Researcher: The starting design is a 65-residue minibinder against a bacterial ribbon-helix-helix protein of the CopG family. How does it sit?

Target: MKTGTSPKTLRIPKDTIADIERVAKEKKTTFSKEANRRLANKGGSDTNYPLFLAKTQTIINLCFEGVRTGSEEPIKKAQEEERKLWTKIMTSSK

Starting binder: SDELEEIVAKALKKIEKKLSPKKAKLIKRILTKQFKEIKSLPDDEERREAEKKFKEGLIEILKAI

Backbone model:
């Protein structure tokens, strides 16, 4: 099921247009999708998200290894990784 | 959403049944905390991506049990 859209005319600074075009090309998406993302969202401003996603993947993989092998060592490593990354996230601004 | 929460609850129950009490408690704590952090992400697109990755990982854990 498609969500409806309506056209609206906006005056946008040329530098902003160029930046949206650059990012859309980089992400292999469209101008409209990138522009709408910015209008509907905070522009993906969470500076820790790539680190958070990497942390999530690492923790899950270690838990999987603990289950698969029956060993506590990967599970202990997952706990430590969670603690390390949490500490860095909490001290993100210097 | 309700669907991811149900999958998480199912996975945690199975982990508690299948693993030793010490391992189950530790994994449950880790996964519960990570799920809570994902739900706290303010950006909708980032939150949905993280939920998808977390769900995929839970399914793999369930297969390994």
């Amino acid at each position: 099921m498609k969500t409806g859209t309506s056209p609206k005319t906006l005056r946008i600074p040329k530098d902003t247009i160029a930046d949206i075009e650059r990012v859309a090309k980089e992400k292999k998406t469209t101008f409209s999708k990138e522009a709408n993302r910015r209008l509907a969202n905070k522009g993906g401003s969470d500076t820790n998200y790539p680190l958070f996603l990497a942390k999530t993947q690492t923790i899950i993989n270690l838990c999987f290894e603990g289950v698969r092998t029956g060993s506590e060592e990967p599970i202990k490593k997952a706990q430590e990784e969670e603690r390390k990354l949490w500490t860095k996230i909490m001290t993100s601004s210097k | 959403s309700d669907e991811l929460e149900e999958i998480v609850a199912k996975a945690l129950k199975k982990i508690e049944k299948k693993l030793s009490p010490k391992k189950a408690k530790l994994i449950k704590r880790i996964l519960t905390k990570q799920f809570k952090e994902i739900k706290s992400l303010p950006d909708d697109e980032e939150r949905r991506e993280a939920e998808k990755k977390f769900k995929e990982g839970l399914i793999e854990i369930l297969k390994a049990i």

Modeller: Its second and third helices lie against a largely helical, hydrophobic target surface. Binder Leu26 and Ile27 meet target Ile75, binder Ile38 and Leu41 meet target Phe52, and the third helix runs from target Tyr49 past Ile60 to Phe64. All structures and outcomes here are computed predictions, plausible but unverified by measurement.

Researcher: Are the binder mutations L26M, L31M, E46A and A64I together deleterious to binding?

Modeller: Yes, they are predicted to be deleterious. Binder Met26 adds target Gln79, Met31 reaches target Phe64, and Ile64 trades that ring for target Arg68. But Ala46 lacks the backbone hydrogen bond to target Tyr49, and as the pose shifts, the binder loses a hydrogen bond to target Thr56 and a salt bridge to Lys55. No single mutation can be blamed.

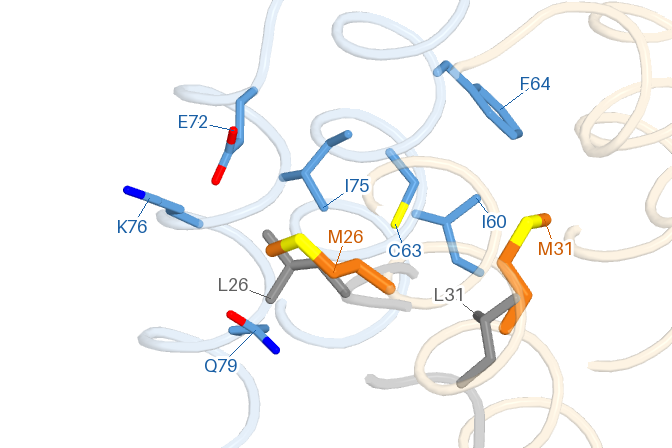
L26M and L31M near target Phe64, Ile75 and Gln79, with old side chains gray, new ones orange and target residues blue. Throughout, dashed lines are the polar contacts of just the one model drawn; the text follows the consensus of the predictions, so the two can differ.

Researcher: Is the version with E46A and E49P a better binder than the running best?

Modeller: No, it is predicted to be far poorer, with no reliable placement on the target. Both original glutamates hydrogen-bond to target Tyr49, Glu46 through the backbone. Proline may also distort the third helix, though its effect is not isolated.

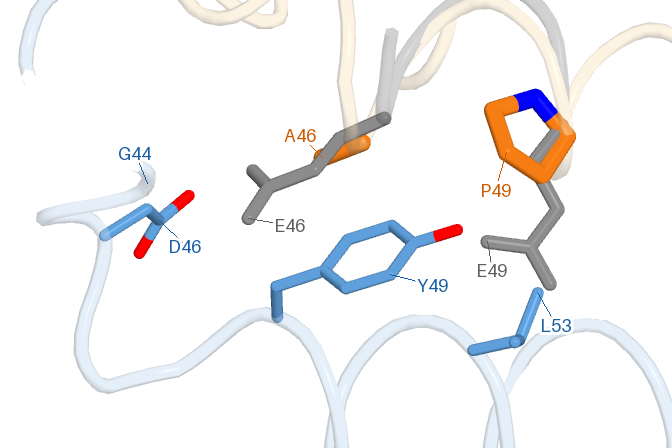
E46A and E49P overlaid on the earlier pose, near target Asp46 and Tyr49.

Researcher: Do L26E, I27T, D43R and E45Y compromise recognition of the target?

Modeller: Yes, predicted recognition is severely compromised, and no dependable pose emerges. Binder Leu26 and Ile27 cover target Ile75 in the starting design, so polar replacements plausibly spoil that patch. The round also replaces Asp43, which hydrogen-bonds to target Asn41, and Glu45, which only grazes target Arg37.

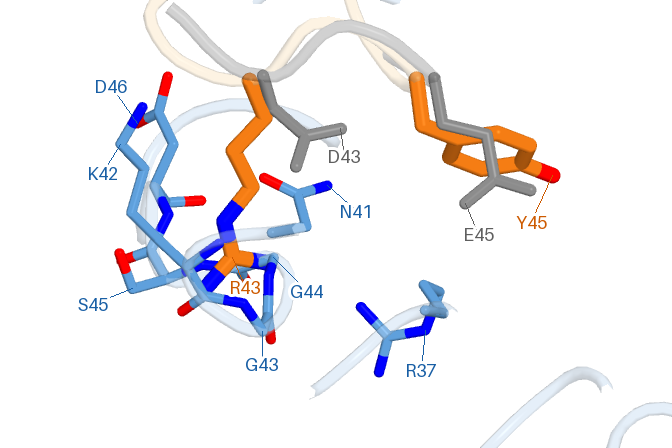
D43R and E45Y overlaid on the earlier pose, near target Arg37 and Asn41.

Researcher: Should I38Y, D43K, E49I and F54L go into affinity maturation?

Modeller: No, they are expected to undermine binding badly. The original residues contact target Phe52, Asn41, Tyr49 and Ile60, respectively. The variant's pose is too uncertain to show which replacement matters, so the starting design remains the running best.

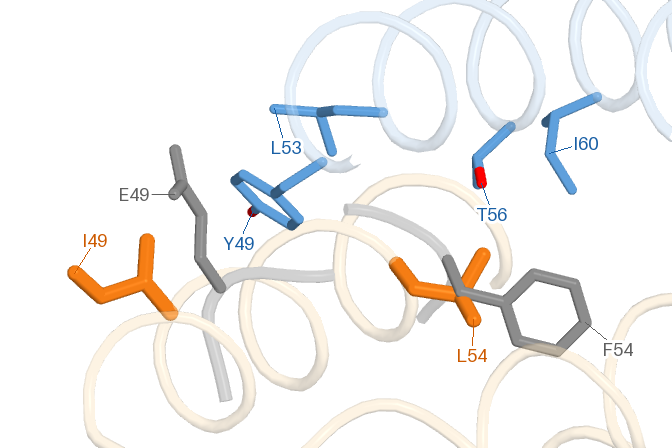
F54L and E49I overlaid on the earlier pose, near target Tyr49 and Ile60.

Researcher: Are E37K and E46Y deleterious?

Modeller: Yes, predicted binding is weaker. Binder Lys37 reaches target Trp86 but gives up the glutamate's contact with target Phe52 and its salt bridge to Lys55. Binder Tyr46 still lies against target Tyr49, without the backbone hydrogen bond. Those losses may outweigh the removal of two acids from near target Glu82 and Asp46.

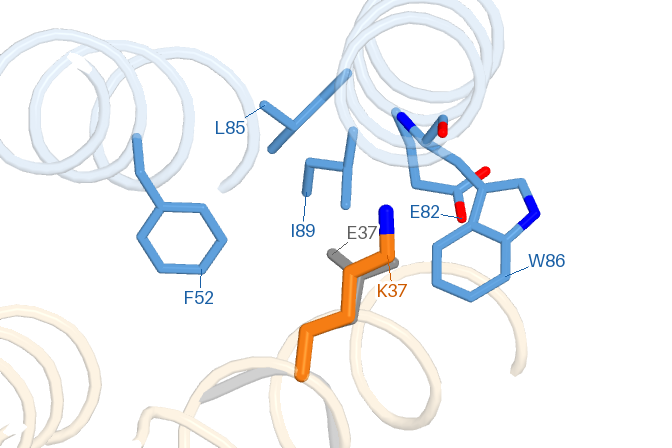
E37K near target Phe52, Glu82 and Trp86, with the old binder overlaid on the new pose.

Researcher: Would E46H with G57K make a better binder?

Modeller: Yes, it is the better binder in the predictions and becomes the running best. Binder His46 keeps both the packing and the backbone hydrogen bond with target Tyr49, while removing a negative charge near target Asp46. Where Gly57 offers almost nothing, binder Lys57 lies along target Ile60 and hydrogen-bonds to Asn61. Either could help. Binder Ile15 and Leu19 also gain target Val67, although the polar links to target Thr56 and Lys55 disappear.

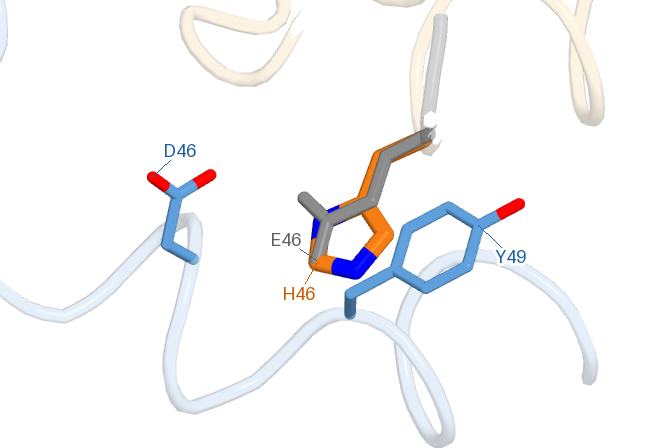
E46H beside target Asp46 and Tyr49, with the old binder overlaid on the new pose.

Researcher: Do D43N, H46W, R47Q and A64F compromise recognition?

Modeller: No, predicted recognition is essentially unaffected. Binder Trp46 adds target Thr47 but loses the backbone hydrogen bond to Tyr49, and binder Phe64 spreads onto target Val67 and Arg68. Asn43 removes a charge near target Asp46, while position 47 has no lasting contact either way. The extra aromatic surface brings no net gain, so the running best stands.

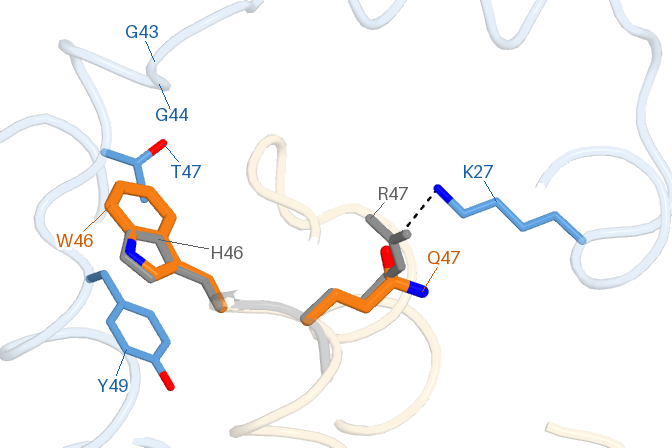
H46W and R47Q near target Thr47 and Tyr49, with the old binder overlaid on the new pose.

Researcher: Should E37R and L41V be taken into maturation?

Modeller: No, they seem to undermine predicted binding. Binder Arg37 forms a salt bridge with target Glu82 but leaves Trp86, and the shorter Val41 no longer reaches target Phe52. The pose shifts, also costing binder Ile38 its contact with that ring and His46 its backbone hydrogen bond. A new charge pair apparently cannot make up for these losses.

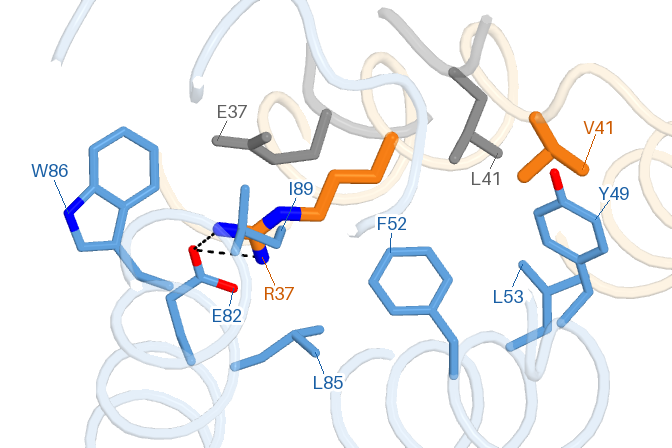
E37R and L41V near target Tyr49, Phe52, Glu82 and Trp86.

Researcher: Is the combination of K23T, E37W, I38V and I61L deleterious?

Modeller: No, it is predicted to be neutral and is not kept. Binder Trp37 spreads across a hydrophobic patch that includes target Tyr49, Phe52, Trp86 and Ile89, and Leu61 adds target Val67. However, Val38 retreats from target Phe52 and Thr56, and Thr23 loses the hydrogen bond to the backbone of target Gly70. Gains and losses may cancel.

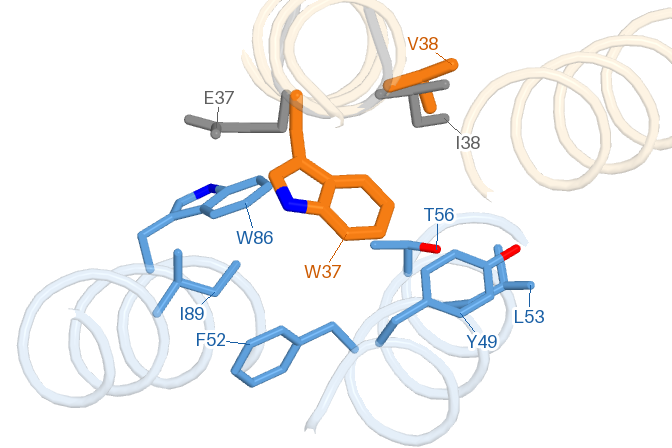
E37W and I38V near target Phe52, Thr56 and Trp86, with the old binder overlaid on the new pose.

Researcher: Does the version with K33R and Q34I bind better than the running best?

Modeller: Yes, it is predicted to be a far better binder, and both mutations are carried forward. Binder Gln34 rests on target Ile59, whereas Ile34 fits against target Thr56, Ile59, Ile60 and Trp86. Arg33 keeps target Trp86 but lets go of Glu82. Replacing a polar amide with a branched hydrocarbon in such nonpolar surroundings is the likelier explanation, though the two mutations are not tested separately.

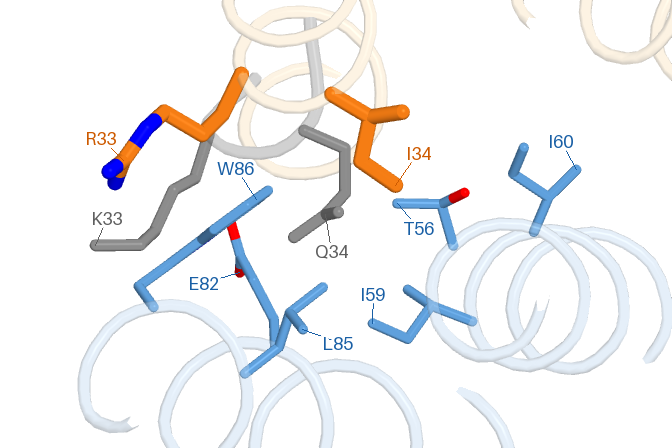
Q34I and K33R near target Thr56, Ile59, Ile60 and Trp86.

Researcher: Do R33F and S40E compromise recognition?

Modeller: Yes, recognition is compromised in the predictions. Binder Phe33 contacts target Glu82 and Trp86, but Ile34 loses its contact with that tryptophan. Glu40 finds no steady partner, where serine only brushes target Arg37. A phenyl ring may suit the nearby target acid less well than arginine does, but the contacts leave the cause open.

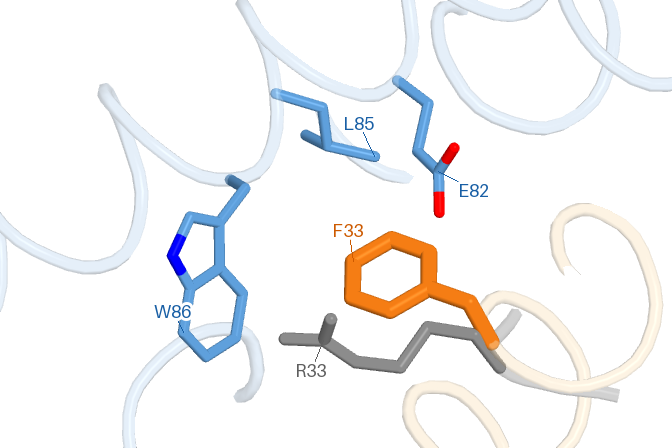
R33F beside target Glu82, Leu85 and Trp86.

Researcher: Should E49G and K57Q go into maturation?

Modeller: They are optional, as predicted binding seems unaffected, and the running best stays. Binder Gly49 gives up the hydrogen bond and most of the contact with target Tyr49. Binder Gln57 preserves the lysine's contacts with target Ile60 and Asn61, and adds a hydrogen bond to the backbone of the target's own Gln57. This suggests that position 57 needs no positive charge.

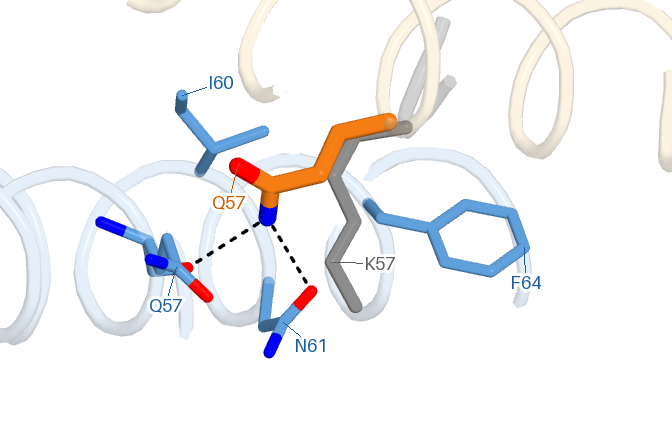
K57Q near target Gln57, Ile60 and Asn61.

Researcher: Are L31Y and K53Q deleterious to binding?

Modeller: No, the predicted effect is neutral, and neither is adopted. Binder Tyr31 keeps the leucine's packing against target Ile60 and Cys63 and adds a hydrogen bond to the Ile60 backbone. Binder Gln53 holds target Leu53 but loses Gln57. There seems to be room for a ring at position 31, without a clear reward.

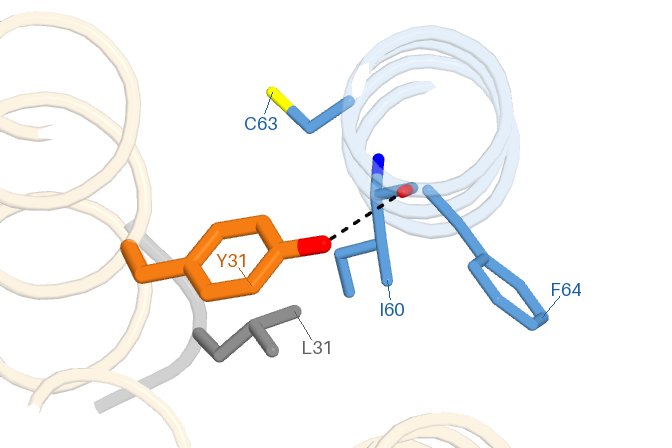
L31Y beside target Ile60, Cys63 and Phe64.

Researcher: Do L26M, E37M, S40A and E60R give a better binder?

Modeller: Yes, predicted binding is better, making this the running best. Binder Met37 keeps target Phe52 and Trp86 and adds Leu85 and Met90, a hydrophobic cluster that should suit methionine better than glutamate. Ala40 also meets target Met90, Met26 adds target Lys76, and Arg60 has no steady partner. Binder Arg33 now forms a salt bridge with target Glu82, though Ile34 leaves target Trp86. The credit belongs to the set, especially as L26M also appears in the poorer first round.

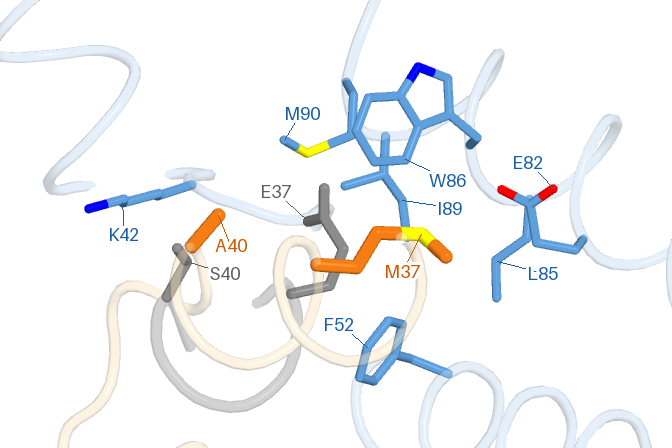
E37M and S40A near target Phe52, Leu85, Trp86 and Met90.

Researcher: Do K23E and F54A compromise recognition of the target?

Modeller: No, predicted recognition is about the same, and the running best is unchanged. Binder Glu23 loses the hydrogen bond to target Gly70 and puts a negative charge near target Glu72, while Ala54 nearly loses touch with target Ile60. Both look costly, and the contacts do not explain why they are tolerated.

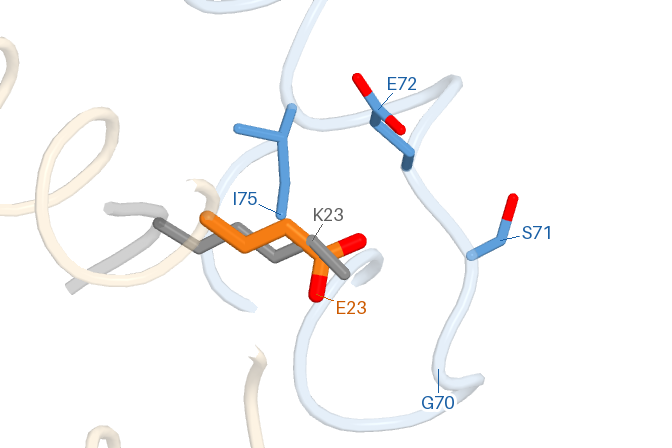
K23E near target Gly70, Glu72 and Ile75.

Researcher: Should I30L and A40W go into maturation?

Modeller: No, they are predicted to undermine binding greatly. Binder Leu30 touches the same target residues as isoleucine: Cys63, Ala78, Gln79 and Glu82. Trp40 hardly reaches target Met90 despite its size, and binder Met37 loses that contact too. The bulky ring may disturb this end of the interface, though a poorer fit of leucine cannot be excluded.

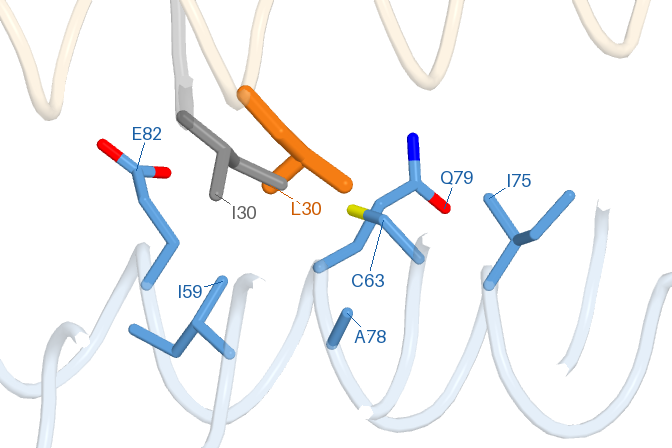
I30L among target Cys63, Ala78, Gln79 and Glu82.

Researcher: Are K53R and L62G deleterious?

Modeller: No, they are predicted to be neutral and are left out. Binder Arg53 lies against target Leu53 as lysine does, presumably through the hydrocarbon part of its side chain. Position 62 makes no lasting target contact as either leucine or glycine.

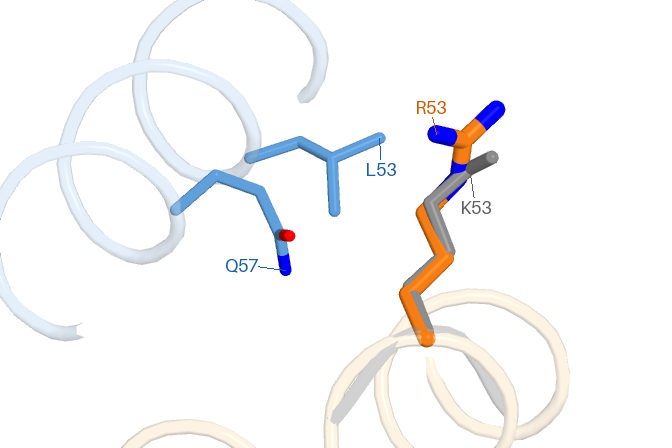
K53R near target Leu53 and Gln57, with the old binder overlaid on the new pose.

Researcher: Which design is best overall?

Modeller: The one carrying L26M, K33R, Q34I, E37M, S40A, E46H, G57K and E60R. It is predicted to bind far better than the start, with a confidently modelled interface.

Final binder: SDELEEIVAKALKKIEKKLSPKKAKMIKRILTRIFKMIKALPDDEHRREAEKKFKEKLIRILKAI

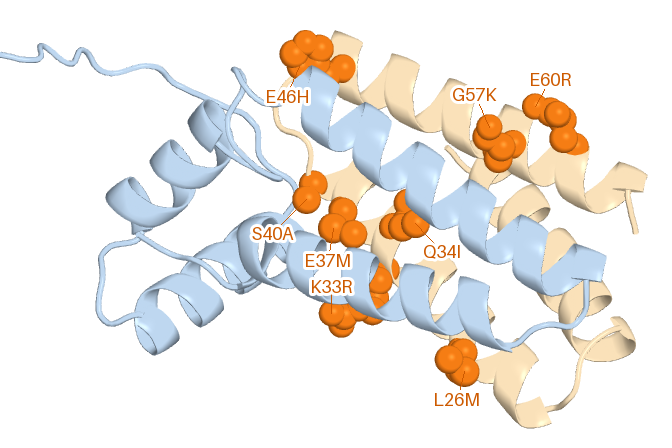
The whole final complex, with the target pale blue, the binder pale orange and side chains that differ from the start as orange spheres.

Researcher: What does this target want from a binder?

Modeller: The predictions favor a hydrophobic face on the binder's second helix. That means Ile34 against target Thr56, Ile59 and Ile60, Met37 among target Phe52, Leu85, Trp86 and Met90, and a small residue such as alanine at 40. Nonpolar residues at binder positions 26, 27 and 30 cover the region around target Ile75 and Cys63, while Ile38 and Leu41 cover target Phe52.

Around that core, they favor binder Arg33 near target Glu82, His46 with its backbone hydrogen bond to target Tyr49, and lysine or glutamine at 57 to reach target Asn61. Binder positions 23, 53, 54 and 62 appear more forgiving.

The mutations to avoid are inferred from combinations: polar residues at binder positions 26 and 27, a positive charge at 37, bulk or an acid at 40, a shorter side chain at 41 and proline within the third helix.